Point mutations in a minibinder directed at ThiS

The target is the thiamine biosynthesis protein ThiS from Arthrobacter.

Target sequence: MLLPDVLAPAAGGTRELSVPGTAGLTVGSLLDGLGEKFPVLERRIRDETGTVRRFVNIYVDGEDIRGLDRQHSAVGPGSEVMILQSIAGG

Starting binder sequence: PPDFRFLSRKMLRALRAPLRDILERGIPAVSFIIIKEGEQRPYRAGNPAEIRRLIEAVDRAAQ

This is the structural model for those sequences.
């Protein structure tokens, strides 16, 4: 099973965020950007319908997105995002 | 273990329950990716002993 050794976020750290409405990300757009660079990793996070897999938990600023707006949950420039995947052997 | 100084204490506290649940359910491994300030930091705990050490580090850092 491959581990995510290198992951570049869609926002890349070099993007200008001077236009807040265009700099605003959601969890979904973050995952879309992830899939552009690391499609195998993204498929571990979301299934073929684009739904976050049951064994994957995503947190934005310490809040589980299932208690927010799921993939529509906002991700700001200073946000902490954690993607946690449990890895069952079977 | 990950450099938990990178994470806020709120995020660390949020991780306690899911990590303990993973260990209690006998799931042998976990990976996670932290994205903050344009950086990402992957980590993997590849066996239950590593998961236990991860939980201990999270607990210490979240206090």
């Amino acid at each position: 099973m491959l581990l995510p050794d290198v992951l570049a976020p869609a926002a890349g750290g070099t993007r200008e965020l001077s236009v807040p409405g265009t700099a605003g990300l959601t969890v979904g757009s973050l995952l879309d950007g992830l899939g552009e660079k690391f499609p195998v990793l993204e498929r571990r996070i979301r299934d073929e319908t684009g739904t976050v897999r049951r064994f994957v938990n995503i947190y934005v600023d310490g809040e589980d997105i299932r208690g927010l707006d799921r993939q529509h949950s906002a991700v700001g420039p200073g946000s902490e995002v954690m993607i946690l995947q449990s890895i069952a052997g079977g | 273990p990950p450099d938990f100084r990178f994470l806020s204490r709120k995020m660390l506290r949020a991780l306690r329950a899911p990590l303990r649940d993973i260990l209690e359910r006998g799931i042998p491994a976990v990976s996670f990716i932290i994205i903050k300030e344009g950086e990402q930091r992957p980590y993997r705990a590849g066996n239950p002993a590593e998961i236990r050490r991860l939980i201990e580090a999270v607990d210490r850092a979240a206090q």

All structures and binding outcomes described here come from computational prediction, and none has been measured.

Trial 1 introduces A29G into the starting design, the initial baseline. Ala29, in the binder's first strand, rests against target Ile87 and shares a backbone hydrogen bond with it. The predicted effect is a probable wash, and the baseline stands. Gly29 keeps the hydrogen bond, while binder Arg44 replaces Ala29 and Ile27 in packing against Ile87, which may offset the missing methyl group.

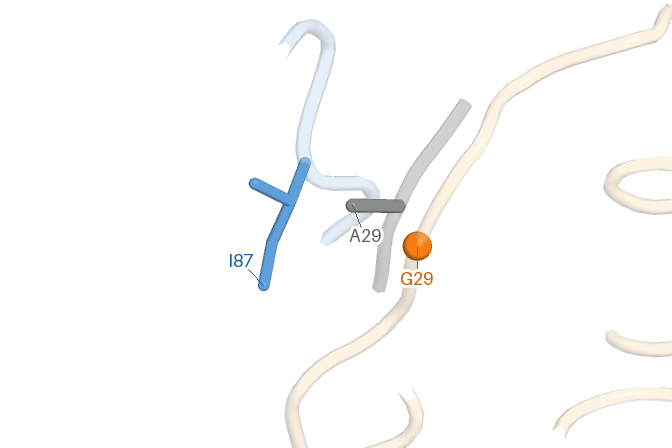
A29G beside target Ile87, with the old side chain in gray, the new residue in orange and the target in blue. Only one of the repeated predictions is pictured each time, with dashes for its possible hydrogen bonds; a bond that most other predictions lack is treated as absent in the text.

Trial 2 makes F6R in a binder loop, where Phe6 only grazes target Glu80. Binding is predicted to hold, and the mutation is not kept. Arg6 also just brushes Glu80, so its charge is probably too peripheral to form a useful pair.

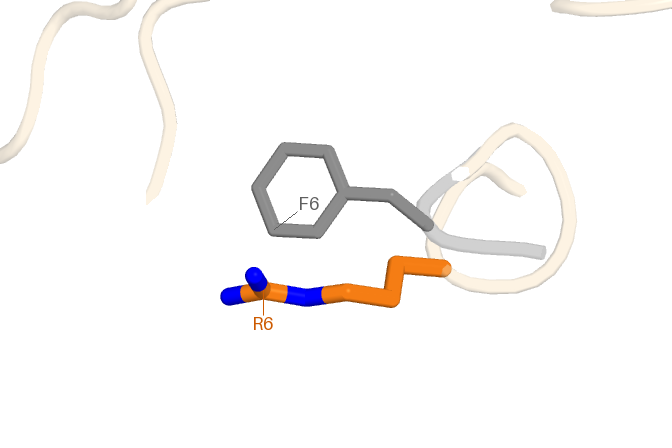
F6R, with no target residue near enough to be drawn.

Trial 3 tests K36R in the first strand, where binder Lys36 lies against target Glu80 and forms a salt bridge with it. In the model, the mutation renders the binder less sticky toward the target, so Lys36 stays. Arg36 preserves both interactions, while binder Met11 loses contact with target Val81. The bulkier guanidinium group may fit less well, but the contacts do not clearly explain the decline.

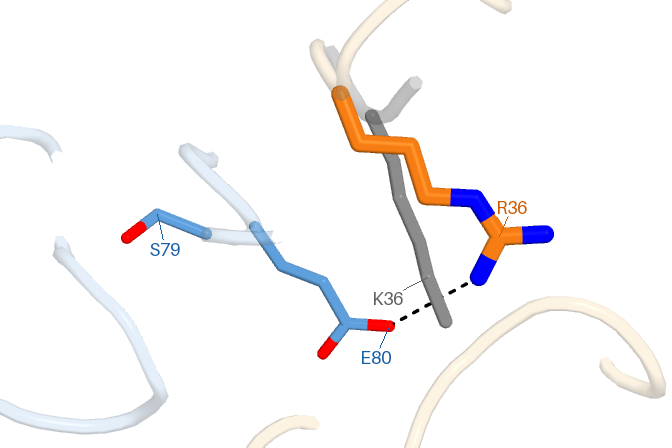
K36R near target Ser79 and Glu80, with the old binder laid onto the new pose.

Trial 4 places M11N in the first helix. Binder Met11 nestles among target Tyr59, Asp61, Gly62, Glu80, Val81 and Met82. The prediction is a probable impairment, and the mutation is dropped. Asn11 touches only Glu80, with which it forms a hydrogen bond. Binder Ser8 loses its own hydrogen bonds to Glu80, and binder Phe32 parts from target Met82. A short polar side chain seems unable to cover this patch and may compete with Ser8.

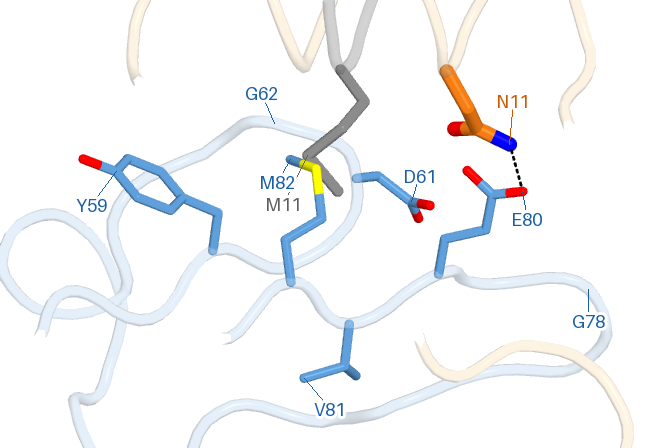
M11N amid target Tyr59, Asp61, Gly62, Glu80, Val81 and Met82.

Trial 5 makes Q40I in the second strand, where binder Gln40 has no lasting contact with the target. Predicted binding improves, and this design becomes the baseline. The pose shifts, with Ile40 settling against target Leu17 and binder Gly38 forming a backbone hydrogen bond to the same residue. Binder Ile33 gains packing against target Ile83, although Met11 leaves target Val81. Isoleucine is hydrophobic and suits strands, so it plausibly anchors this segment on a nonpolar surface that glutamine leaves unused.

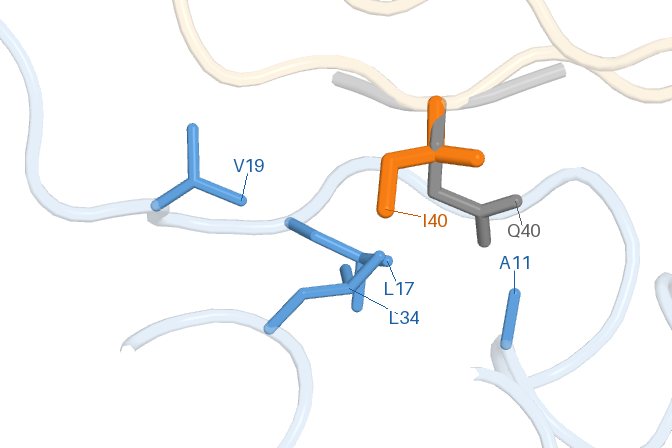
Q40I near target Ala11, Leu17, Val19 and Leu34, with the old binder laid onto the new pose.

Trial 6 applies A29G to the baseline carrying Q40I. Binder Ala29 again meets target Ile87 through its side chain and a backbone hydrogen bond. The mutation is computed to make the binder stickier toward the target, and A29G/Q40I becomes the baseline. Gly29 retains the hydrogen bond, but neither it nor binder Ile27 packs against Ile87. Binder Met11 regains target Val81, and binder Pro42 reaches target Leu7. The backbone of binder Gly38 now pairs with target Val19 instead of Leu17, which pairs with Ile40. Glycine may give the shifted binder room to settle. The contrast with trial 1 suggests that its benefit depends on Ile40.

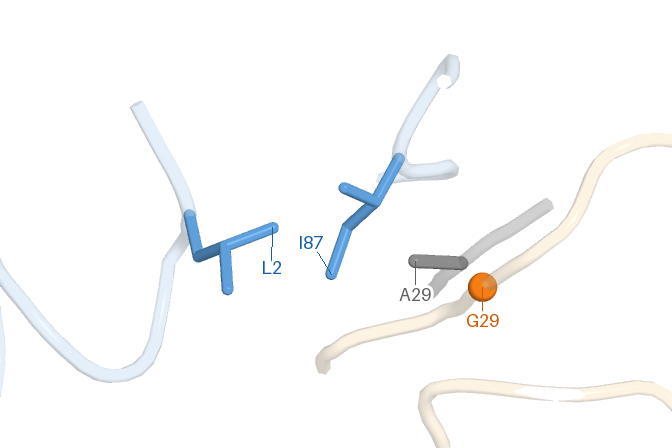
A29G beside target Leu2 and Ile87.

Trial 7 introduces P28D in the loop before the first strand, where binder Pro28 leans on target Ala88. The computed result is a probable wash, leaving the baseline unchanged. Asp28 forms a backbone hydrogen bond with target Ile87, touches target Gly89 and hydrogen-bonds to its backbone, while binder Pro42 loses target Leu7. Polar contacts near the end of the target chain may gain little over contacts with water.

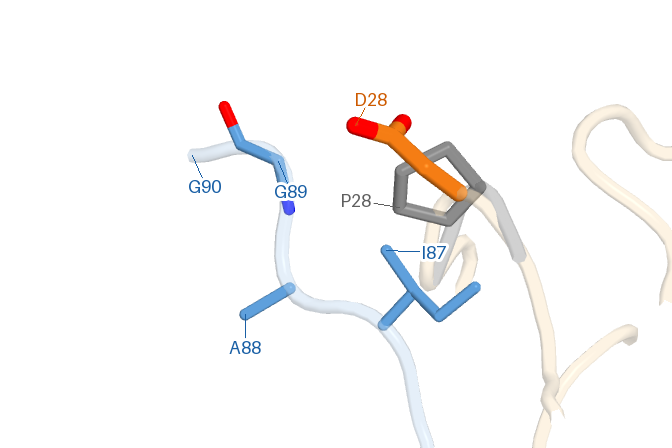
P28D near target Ile87, Ala88, Gly89 and Gly90, with the old binder laid onto the new pose.

Trial 8 makes F6G, removing the binder loop side chain that skims target Glu80. Modelled binding holds, and Phe6 is retained. Gly6 remains at the fringe of Glu80, and binder Met11 loses contact with target Tyr59. Since arginine and glycine both leave the prediction much the same, the aromatic ring probably contributes little to the interface.

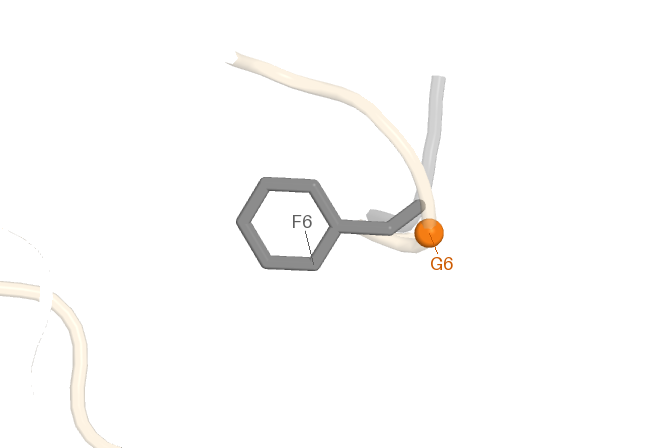
F6G, with no target residue close enough to be shown.

Trial 9 tests M11W at the helix position where binder Met11 spans target Tyr59, Asp61, Gly62 and Glu80 through Met82. The binder is predicted to become far less sticky toward the target, and the mutation is discarded. Trp11 contacts Asp61, Gly62 and Glu80, hydrogen-bonding to the last, but misses Tyr59, Val81 and Met82. Binder Ser8 loses its side-chain hydrogen bond to Glu80, and binder Lys10 separates from target Glu63, breaking their salt bridge. Together with M11N, this suggests that the site favors a flexible nonpolar chain, which neither a small amide nor a large rigid ring can replace.

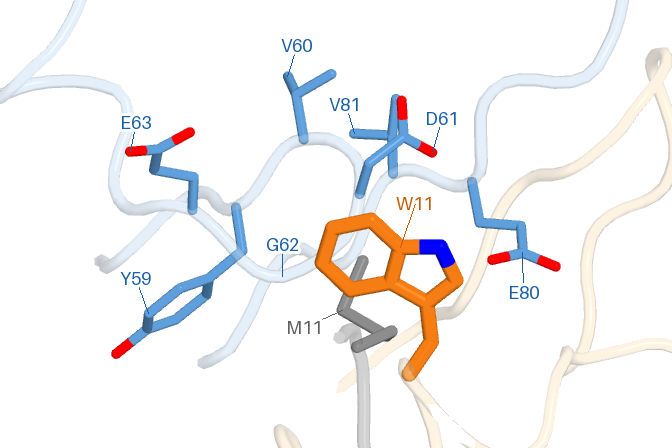
M11W amid target Tyr59, Asp61, Gly62, Glu63, Glu80 and Val81.

Trial 10 makes I40L in the second strand. Binder Ile40 shares a backbone hydrogen bond with target Leu17 and lies against target Val19 and Phe38. The model indicates a probable wash, so Ile40 stays. Leu40 trades those interactions for packing against Leu17. With glutamine faring worse in the earlier comparison, hydrophobic character appears to matter more here than exact branching.

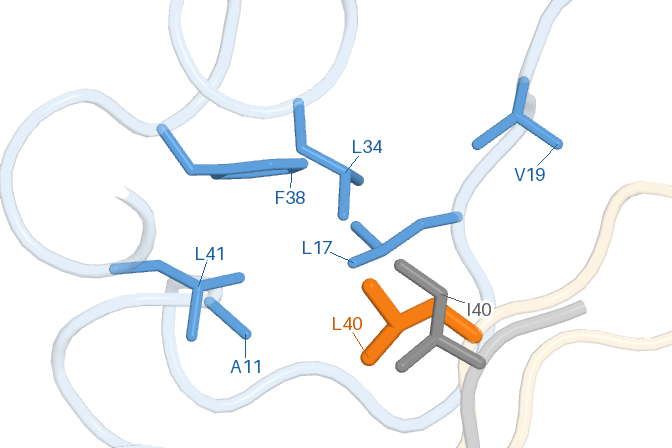
I40L near target Leu17, Val19, Leu34, Phe38 and Leu41.

Trial 11 introduces P42E farther along that strand, where binder Pro42 rests on target Leu7. Binding is expected to hold, and the baseline is unchanged. Glu42 makes only glancing contact with target Leu7 and Ala8, while binder Ile33 picks up target Leu41. Either the proline contact is minor or the new packing compensates for it.

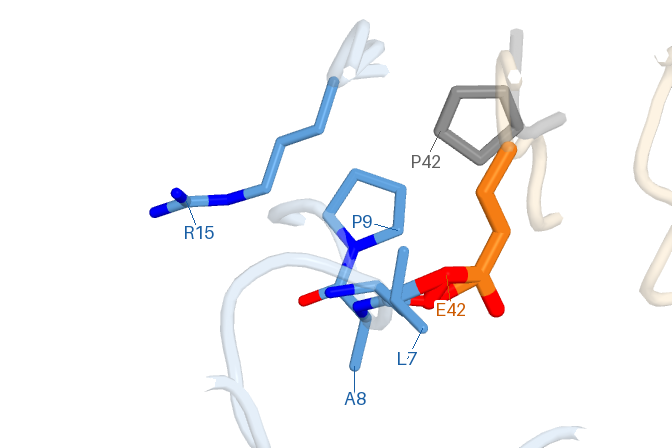
P42E near target Leu7, Ala8, Pro9 and Arg15.

Trial 12 places K10L in the first helix, where binder Lys10 touches target Glu63 and forms a salt bridge with it. The mutation leaves the modelled binder about as sticky as before and is not adopted. Leu10 gives up Glu63 and only brushes target Asp61 and Gly62. The salt bridge thus appears dispensable, as exposed charge pairs often are, and its loss alone is unlikely to explain the large decline with M11W.

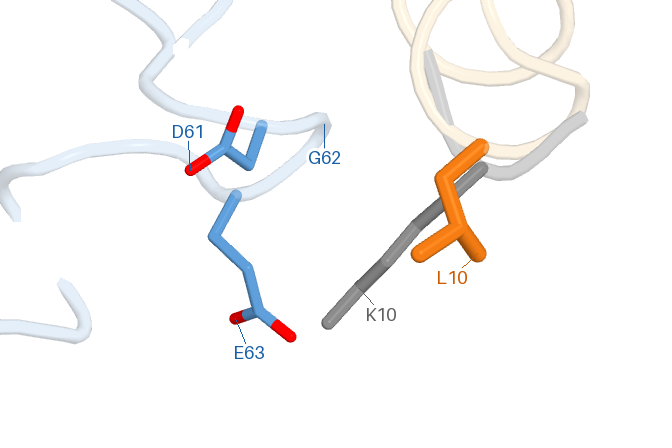
K10L beside target Asp61, Gly62 and Glu63.

Trial 13 makes I33V in the first strand. Binder Ile33 sits against target Leu7 and Ile83 and pairs with the backbone of Ile83. The predicted outcome is a probable wash, and Ile33 remains. Val33 reproduces all of these contacts, suggesting that a smaller beta-branched side chain is sufficient.

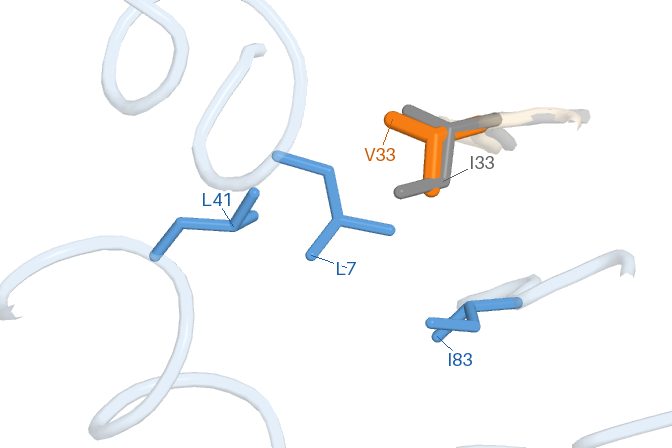
I33V among target Leu7, Leu41 and Ile83.

Trial 14 tests E39D in the second strand, where binder Glu39 lies close to the like charge of target Glu16. Computed binding holds, and the mutation is not carried forward. Asp39 is no longer close to Glu16 and makes only slight contact with target Leu17. The apparent repulsion may be too weak for its relief to matter.

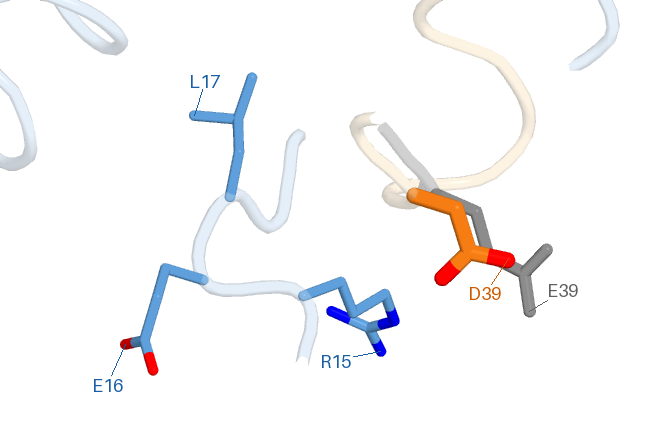
E39D near target Arg15, Glu16 and Leu17.

Trial 15 introduces P42D, replacing the second-strand proline that contacts target Leu7. By prediction, the binder is no more or less sticky toward the target, and Pro42 stays. Asp42 merely skirts target Leu3, Gly13, Thr14 and Arg15, forming no salt bridge. Elsewhere, binder Ala14 meets target Tyr59 and binder Ile35 meets target Leu30. As with P42E, the position seems to tolerate an acidic side chain without making use of its charge.

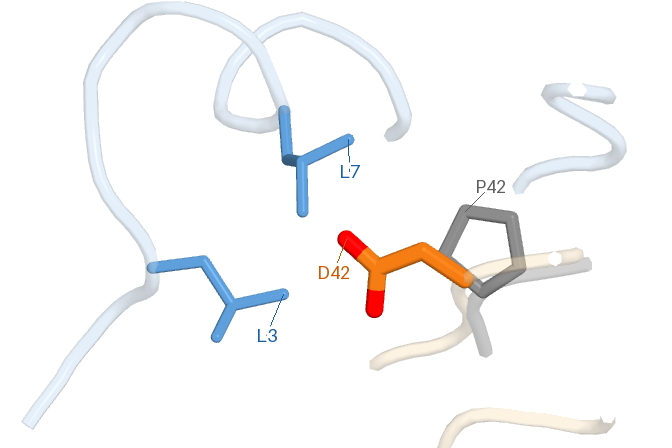
P42D beside target Leu3 and Leu7.

Trial 16 makes K10M, replacing the helix lysine that lies against target Glu63 and pairs with its charge. The modelled effect is a probable wash, and the baseline stands. Met10 only grazes target Asp61 and Gly62, while binder Ala14 gains contact with target Tyr59 and binder Glu39 with target Thr14. The agreement with K10L supports the inference that this salt bridge adds little.

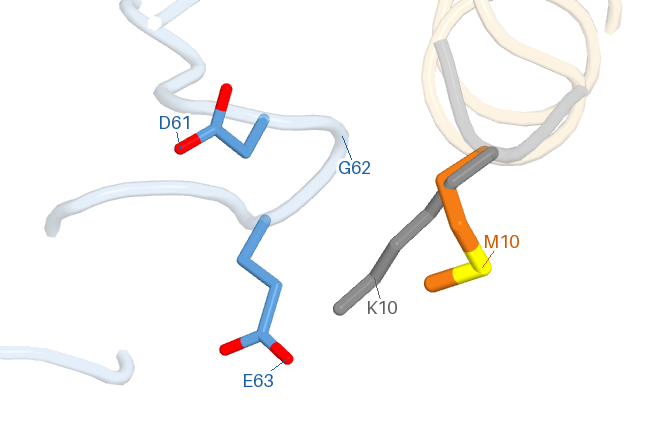
K10M beside target Asp61, Gly62 and Glu63.

The best design overall carries A29G/Q40I. It is predicted to bind far better than the starting design, and its interface is modelled with confidence.

Final binder sequence: PPDFRFLSRKMLRALRAPLRDILERGIPGVSFIIIKEGEIRPYRAGNPAEIRRLIEAVDRAAQ

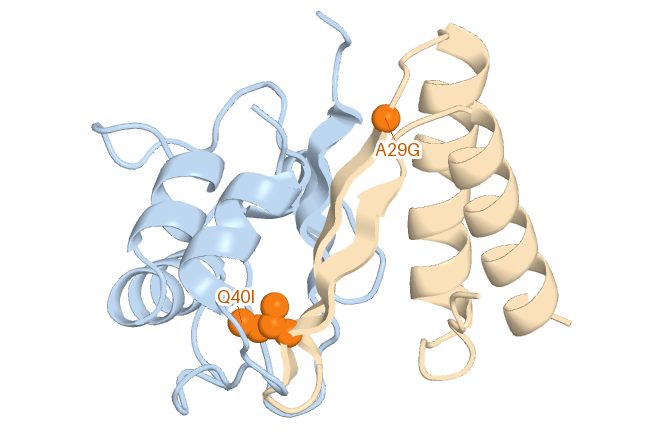
The whole final complex, with the target in pale blue, the binder in pale orange and the side chains that differ from the start as orange spheres.

The predictions favor a binder that pairs backbone to backbone with two stretches of ThiS. Binder Gly29, Ser31, Ile33 and Ile35 bond to target Ile87, Gln85, Ile83 and Val81, respectively, while nonpolar binder Val30, Phe32 and Ile34, which no trial alters, cover target Met82 and Leu84. Binder Gly38 and Ile40 bond to target Val19 and Leu17. The predicted gains come from a hydrophobic side chain at binder position 40, where leucine does about as well as isoleucine, and from glycine at position 29 once Ile40 is present.

In the helix, the predictions favor flexible, nonpolar methionine at binder position 11, reaching from target Tyr59 to Met82. Asparagine and especially tryptophan are best avoided there, even though each hydrogen-bonds to target Glu80. Lysine is preferred to arginine at binder position 36, and either isoleucine or valine serves at position 33. Binder positions 6, 10, 28, 39 and 42 accept the substitutions tried without predicted gain, so well-fitted nonpolar packing beside the paired strands appears more valuable than adjustments to charge at the rim.